The target is the response regulator PleD from Planctomycetia, possibly a single domain of it: MHFEPTVLVVEDDDAIRHGTAMRLNFNGYKVLTANDGEQGTQLAGQHFPDLILMDIRMPRMDGLTALSLLQQDPRTKDIPVIMISASPGDQEKSLECGAKFFLTKPVPNGSMMAAIESALSVPQI

The starting binder is a nanobody, numbered sequentially along its chain: QVQLVESGGRLVQTGGSLRLSCAASGDTLSNYIVGWFRQAPGKEREFVAAIIYSLGSTYYADSVAGRFTISRDNAKNTVALQMNSLKPEDTAIYYCAAHRKNSPWVGFGYWGQGTQVTVSS

Predicted structure:
Amino acid sequence: MHFEPTVLVVEDDDAIRHGTAMRLNFNGYKVLTANDGEQGTQLAGQHFPDLILMDIRMPRMDGLTALSLLQQDPRTKDIPVIMISASPGDQEKSLECGAKFFLTKPVPNGSMMAAIESALSVPQI
Amino acid sequence: QVQLVESGGRLVQTGGSLRLSCAASGDTLSNYIVGWFRQAPGKEREFVAAIIYSLGSTYYADSVAGRFTISRDNAKNTVALQMNSLKPEDTAIYYCAAHRKNSPWVGFGYWGQGTQVTVSS
Repeated sequence: MHFEPTVLVVEDDDAIRHGTAMRLNFNGYKVLTANDGEQGTQLAGQHFPDLILMDIRMPRMDGLTALSLLQQDPRTKDIPVIMISASPGDQEKSLECGAKFFLTKPVPNGSMMAAIESALSVPQI
Repeated sequence: QVQLVESGGRLVQTGGSLRLSCAASGDTLSNYIVGWFRQAPGKEREFVAAIIYSLGSTYYADSVAGRFTISRDNAKNTVALQMNSLKPEDTAIYYCAAHRKNSPWVGFGYWGQGTQVTVSS
């Protein structure tokens, strides 16, 4: 029996958001999209995705604020979040705020898929 | 309720070119992502190319990148797939499909009937 994980893609740029979503959908994931952190946190609380890909810099609500809200809510706090940013300097704060992984743009498809697979696996102690 | 009709599929020789067209009726494509998918005999359907109709942004499967070009014609409410340097492995039924951007869920919910492309050696 094959598990089909649900991934929420939170990204304000329409082309990047839908391009990422289509690549994930083609690779066997169910995909939800959100165009800012507010919609992202709302959809996470409504649909409980198995993983969230979250861009940091977005209008209205940025990805670090959204991550903080997800971590405060017991319904969503255990959903792994991969943060994505054009700025390598965002890594330390992202991990401190509870992100599972951090990826610097541009993210090669191979690296993105590997991070998703790792985030969905049972963590090793 | 968009309806999609593909045209232009035929037999071509290896190395040849072919242009597919997808005509939409019943709605404008401006709120859609339009894609081409293909299914070869005995294989699962695979993504070929897509375009965000309103923006013109394009996406390609690795297997066709550099050889195929997806384009739009806003005045005709159509999408085209220009296929160059065709190979026998491009032989498939090609489907035009559309995803309406009115839901957070991603899924191509509107499909044409398909057009056959056969690439002979």

The binder's CDR1, CDR2 and framework meet a target helix running from Asp14 to Phe26. Its CDR3 touches this helix too, hydrogen-bonds to the strand at Val31 and Thr33, and reaches Leu43 and His47 on another helix. All structures and binding outcomes here are computed, and none has been tested by experiment.

## Mutant 1

Changing histidine 99 to tyrosine and valine 106 to phenylalanine, both in CDR3, makes the binder more likely to bind, by the model. Phe106 keeps valine's backbone hydrogen bond to target Val31 and its contact with Ala21, and adds His18, Met22 and Asn25. Tyr99 only grazes target His18. The larger ring at 106 probably fills space between helix and strand, though neither edit is tested alone. Both carry forward.

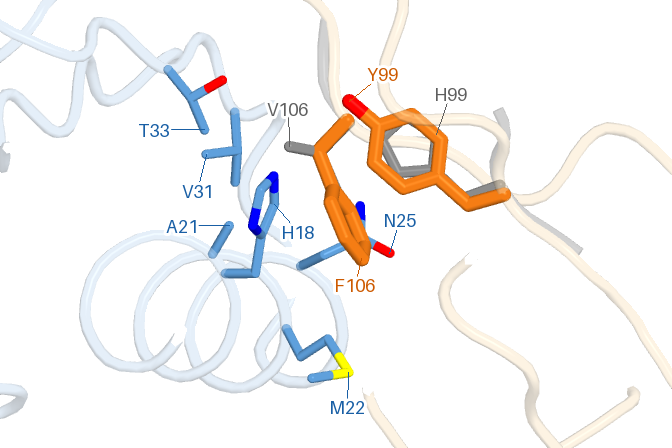
Valine 106 to phenylalanine and histidine 99 to tyrosine near target His18, Met22 and Val31, with old side chains gray, new ones orange and target residues blue. The close-ups each come from a single predicted structure, whose polar contacts are dashed; the text counts only contacts that most of the models share.

## Mutant 2

With lysine 101 to leucine and proline 104 to tyrosine, the model finds binding far less likely than for the best design so far. Lys101 had a salt bridge to target Asp14, and Pro104 hydrogen-bonded to Thr33. The binder now docks differently, with Leu101 at target Arg23 and Phe26, and Tyr104 at Pro108. Both edits are dropped.

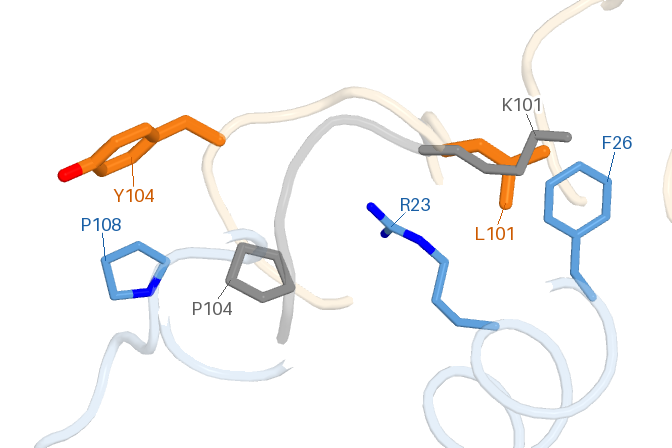
Proline 104 to tyrosine and lysine 101 to leucine near target Arg23, Phe26 and Pro108, with the old binder overlaid on the mutant's pose.

## Mutant 3

Leucine 55 to phenylalanine, lysine 101 to aspartate and proline 104 to isoleucine leave the binder far less likely to bind in the model. No reliable pose emerges. The edits disturb contacts with target Asp14 and Thr33 at once, so the cause is unclear.

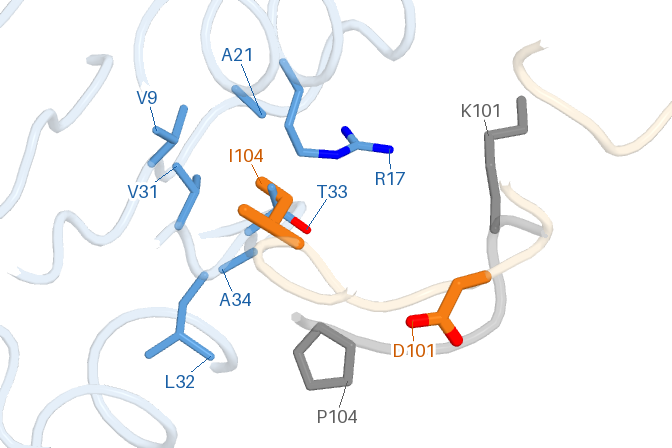
Proline 104 to isoleucine and lysine 101 to aspartate, overlaid on the earlier pose near target Arg17, Leu32 and Thr33.

## Mutant 4

The CDR2 edits leucine 55 to arginine and tyrosine 59 to leucine lower the predicted likelihood of binding. Arg55 touches target Asp14 without forming a salt bridge and loses Ala15. Leu59 still meets Gly19 and Met22 but has no hydroxyl to bond with the Ala15 backbone, a plausible cost.

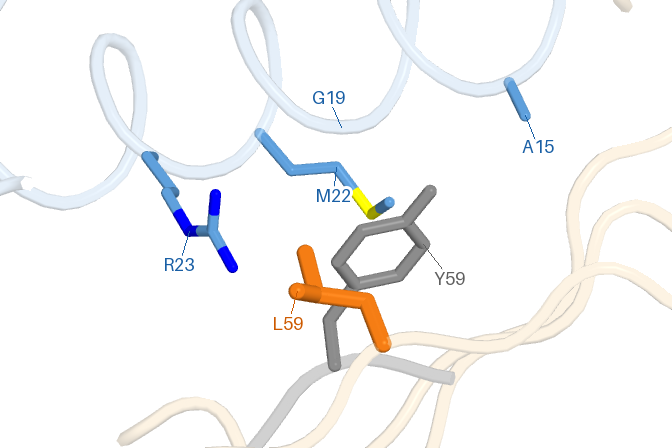
Tyrosine 59 to leucine beside target Ala15, Gly19 and Met22.

## Mutant 5

Serine 57 to glycine, tyrosine 99 to tryptophan and phenylalanine 106 to valine make binding far less likely, by the model. The pose shifts, putting Trp99 against target Gly19 and Met22, and Gly57 near Phe26. Val106 loses the Val31 backbone bond and only brushes Ile16. Valine held that bond in the starting design, so it is unlikely to explain the shift alone.

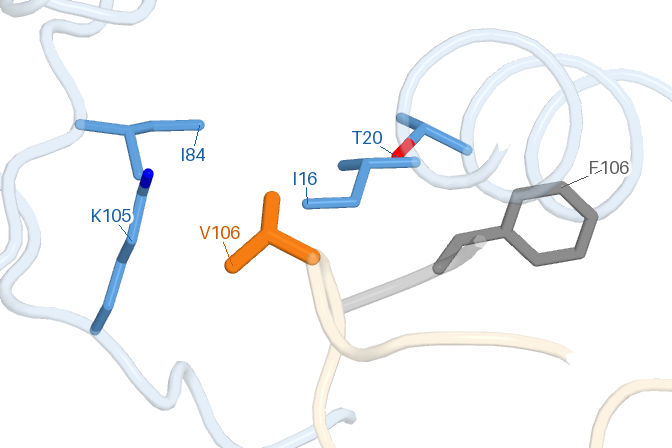
Phenylalanine 106 to valine near target Ile16 and Thr20, with the old binder overlaid on the mutant's pose.

## Mutant 6

A binder carrying tyrosine 59 to glutamate and serine 103 to phenylalanine is predicted to be less likely to bind. It too docks differently. Glu59 leaves target Ala15, Gly19 and Met22 for Asn25 and Phe26, while residue 103 moves from near Thr33 to Arg23. A carboxylate may suit tyrosine's largely nonpolar patch poorly.

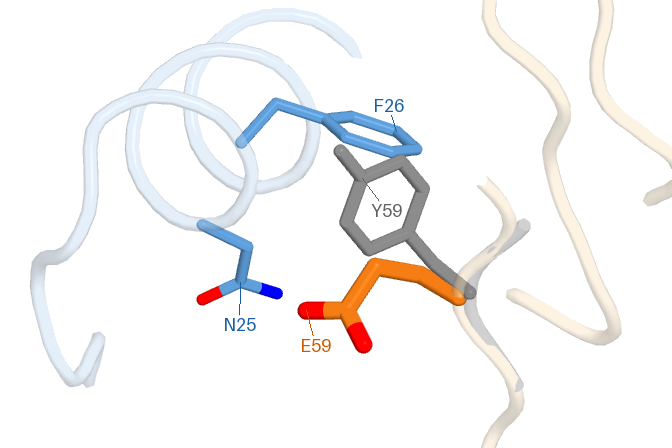
Tyrosine 59 to glutamate near target Asn25 and Phe26, with the old binder overlaid on the mutant's pose.

## Mutant 7

The model rates binding less likely after alanine 50 to phenylalanine, tyrosine 59 to tryptophan and proline 104 to methionine. Phe50 gains target Gly19, and Met104 gains His47 while giving up a hydrogen bond to Thr33. Trp59 loses Met22 and the Ala15 bond. The lost bonds may outweigh the added packing.

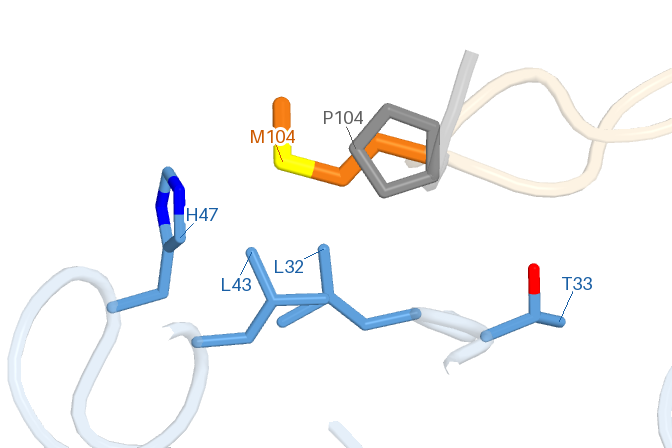
Proline 104 to methionine among target Leu32, Thr33, Leu43 and His47.

## Mutant 8

Isoleucine 33 to valine in CDR1, lysine 101 to glutamate and tryptophan 105 to glutamate make the binder more likely to bind, by the model. Val33 retains target His18. Glu101 trades the Asp14 salt bridge for a nearby like charge, but its backbone bonds to His18, and Tyr99 now hydrogen-bonds there too. Glu105 keeps only Leu32 from tryptophan's broad footprint. Better engagement of His18 may offset these losses, though the contacts do not fully explain the gain. All three edits carry forward.

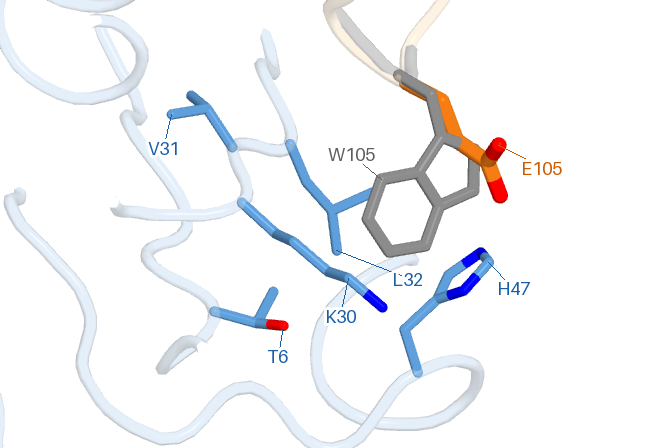
Tryptophan 105 to glutamate near target Lys30, Leu32 and His47.

## Mutant 9

Against this new best design so far, isoleucine 52 to phenylalanine with tyrosine 59 to aspartate is far less likely to bind, by the model, and cannot be placed reliably. A ring at 52 may crowd target Ala15 and His18, and aspartate is probably too short and polar to replace Tyr59.

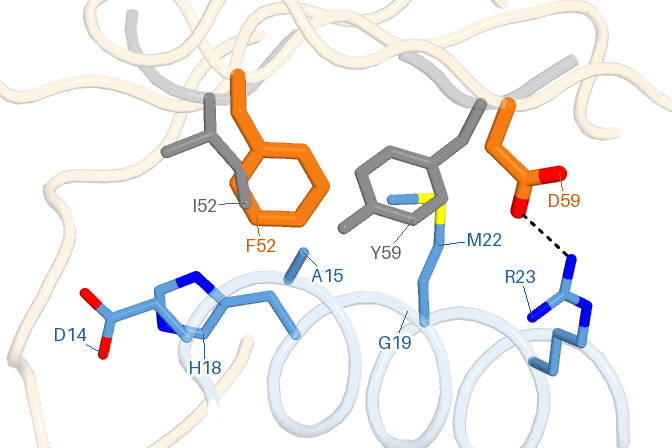
Tyrosine 59 to aspartate and isoleucine 52 to phenylalanine beside target Ala15, His18 and Met22.

## Mutant 10

The modelled chance of binding falls steeply with leucine 55 to isoleucine, tyrosine 99 to phenylalanine and glutamate 101 to asparagine. The pose is uncertain. Phenylalanine lacks the hydroxyl that bonded to target His18, which may matter, but the other edits also alter contacts around Asp14 and His18.

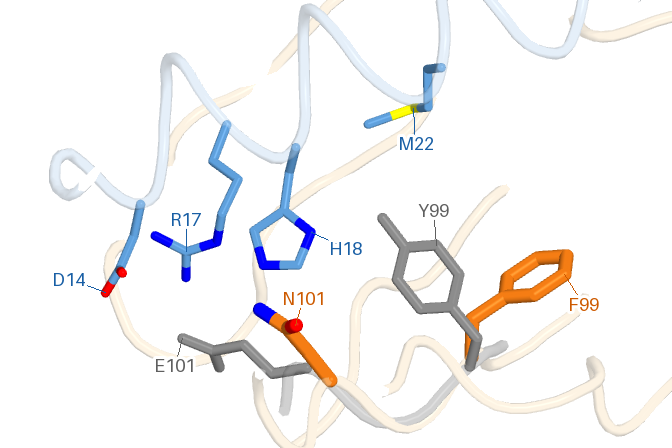
Glutamate 101 to asparagine and tyrosine 99 to phenylalanine, overlaid on the earlier pose near target Asp14 and His18.

## Mutant 11

Serine 57 to methionine and glutamate 105 to aspartate yield a mutant the model considers far less likely to bind. It has no dependable pose. Ser57 only skimmed target Ala15 and Glu105 touched Leu32, and these modest contacts do not explain so large a drop.

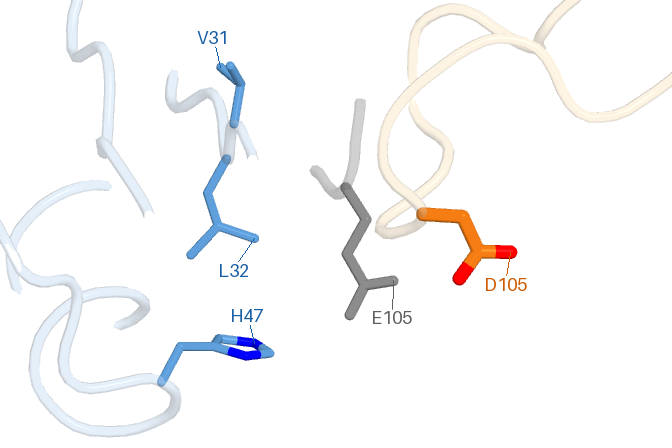
Glutamate 105 to aspartate, overlaid on the earlier pose near target Val31, Leu32 and His47.

## Mutant 12

After valine 33 to serine and proline 104 to asparagine, predicted binding is far less likely. The model settles on no clear arrangement. Both edits put polar groups where nonpolar side chains lay against the target, at His18 and Leu43 respectively, which may weaken packing.

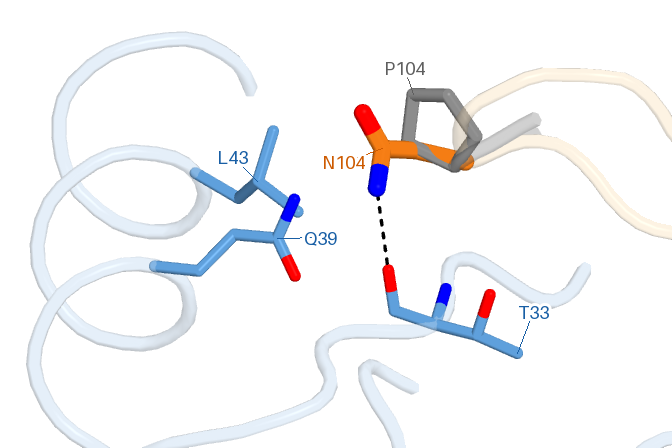
Proline 104 to asparagine near target Thr33, Gln39 and Leu43.

## Mutant 13

Alanine 50 to leucine with glutamate 105 to glutamine also makes binding far less likely in the model, and the docking is unresolved. Leucine may crowd target Met22, where alanine fitted, and glutamine removes a charge near Leu32. Their effects cannot be separated.

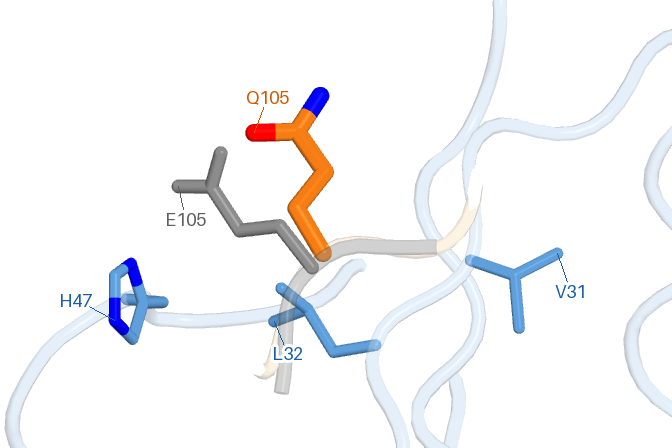
Glutamate 105 to glutamine near target Val31, Leu32 and His47.

## Mutant 14

With asparagine 102 to serine and proline 104 to tyrosine, the binder is more likely to bind, by the model. Tyr104 keeps proline's backbone bond to target Thr33 and its contact with Leu43, adds Leu32, and both touches and hydrogen-bonds to His47. Residue 102 makes no stable contact before or after, and Glu101 loses its backbone bond to His18. The contacts point to Tyr104, although its different fate in mutant 2 suggests that it depends on its neighbors. Both edits carry forward.

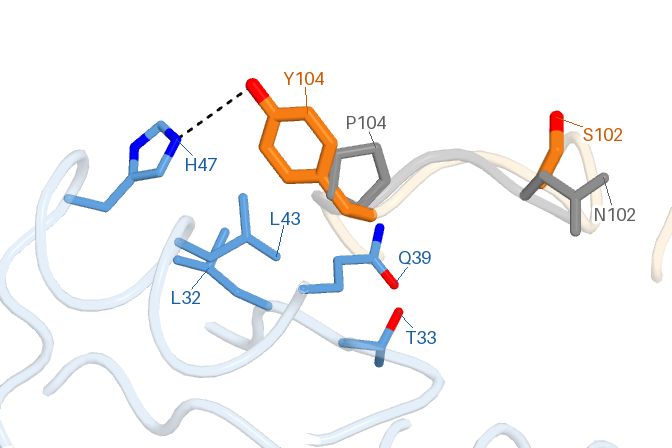
Proline 104 to tyrosine and asparagine 102 to serine near target Leu32, Thr33, Leu43 and His47.

## Mutant 15

Isoleucine 52 to leucine and tyrosine 99 to tryptophan are predicted to make binding far less likely than for the best design so far. No trustworthy pose results. Both original residues touched target His18, and Tyr99 hydrogen-bonded to it, so the fit there may be sensitive to shape.

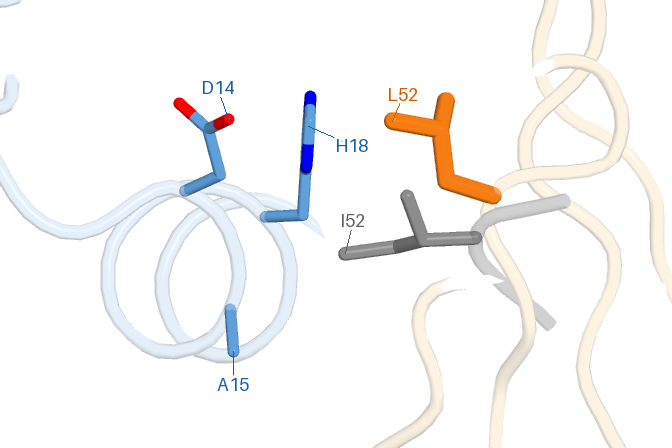
Isoleucine 52 to leucine beside target Asp14, Ala15 and His18.

## Mutant 16

Tyrosine 59 to phenylalanine and phenylalanine 106 to leucine sharply reduce the modelled likelihood of binding. Phe59 still lies along the target helix but cannot hydrogen-bond to Ala15. Leu106 keeps the backbone bond to Val31 yet no longer packs against it, and framework Phe47 loses target Met22. These losses apparently outweigh a new salt bridge from Glu105 to target Lys30.

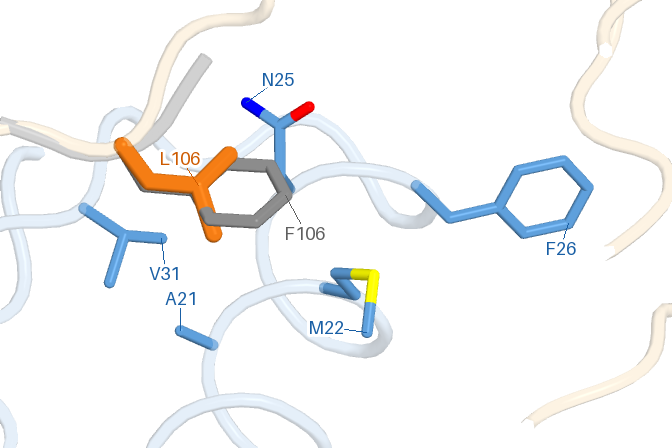
Phenylalanine 106 to leucine among target Ala21, Met22, Asn25 and Val31.

## Mutant 17

Tyrosine 104 to aspartate, glutamate 105 to leucine and phenylalanine 106 to isoleucine leave the binder far less likely to bind, by the model. Its placement is uncertain. The edits strip both rings from the segment bonded to target Val31 and Thr33 and put a charge near Leu43, probably undermining that anchor.

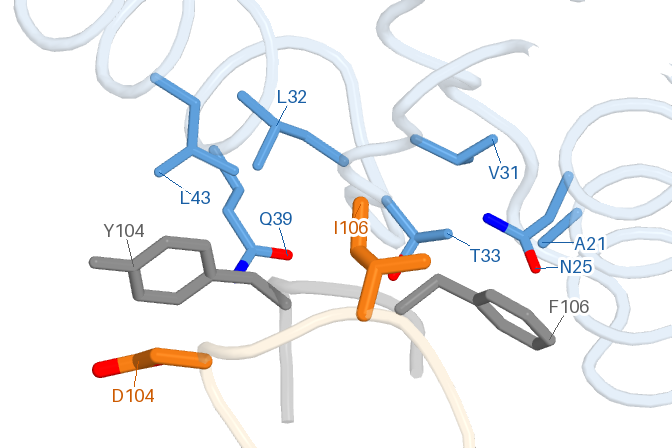
Phenylalanine 106 to isoleucine and tyrosine 104 to aspartate, overlaid on the earlier pose near target Val31, Thr33 and Leu43.

## The resulting complex

The best design overall is mutant 14, which includes the edits of mutants 1 and 8. By the model, it is far more likely to bind than the starting design, and its interface is predicted with confidence.

Its sequence is: QVQLVESGGRLVQTGGSLRLSCAASGDTLSNYVVGWFRQAPGKEREFVAAIIYSLGSTYYADSVAGRFTISRDNAKNTVALQMNSLKPEDTAIYYCAAYRESSYEFGFGYWGQGTQVTVSS

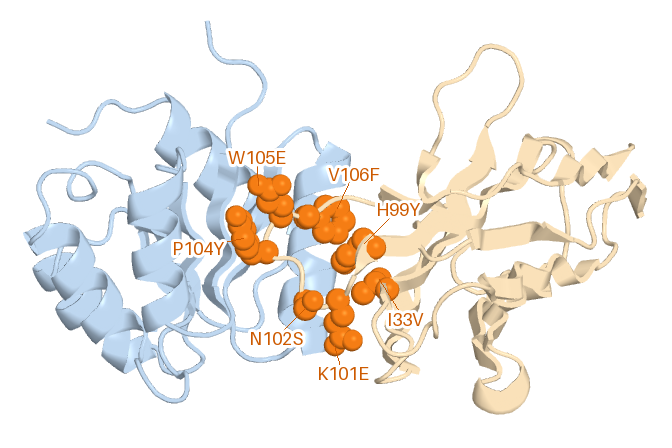
The whole final complex, with the target pale blue, the binder pale orange and side chains that differ from the start as orange spheres.

The predictions favor a CDR3 whose backbone pairs with target Val31 and Thr33, with aromatic side chains at binder positions 104 and 106. Tyr104 covers target Leu32 and Leu43 and bonds to His47, while Phe106 spans Ala21, Met22, Asn25 and Val31. Between them, glutamate serves at 105 without tryptophan's bulk.

Along the target helix, they favor tyrosines at binder positions 59 and 99, hydrogen-bonding to the Ala15 backbone and His18. Every mutant that replaces either tyrosine fares worse. Aliphatic Val33, Ala50, Ile52 and Leu55 complete the fit against target Asp14, Ala15, His18 and Met22, and framework Phe37 and Phe47 cover target Phe26. A salt bridge from position 101 to target Asp14 appears dispensable.

Since edits always come in groups, the cautions are inferences. The predictions argue against removing the hydroxyl at 59 or 99, adding bulk at 50, reshaping 52, placing small polar residues at 33 or 104, and shrinking the ring at 106.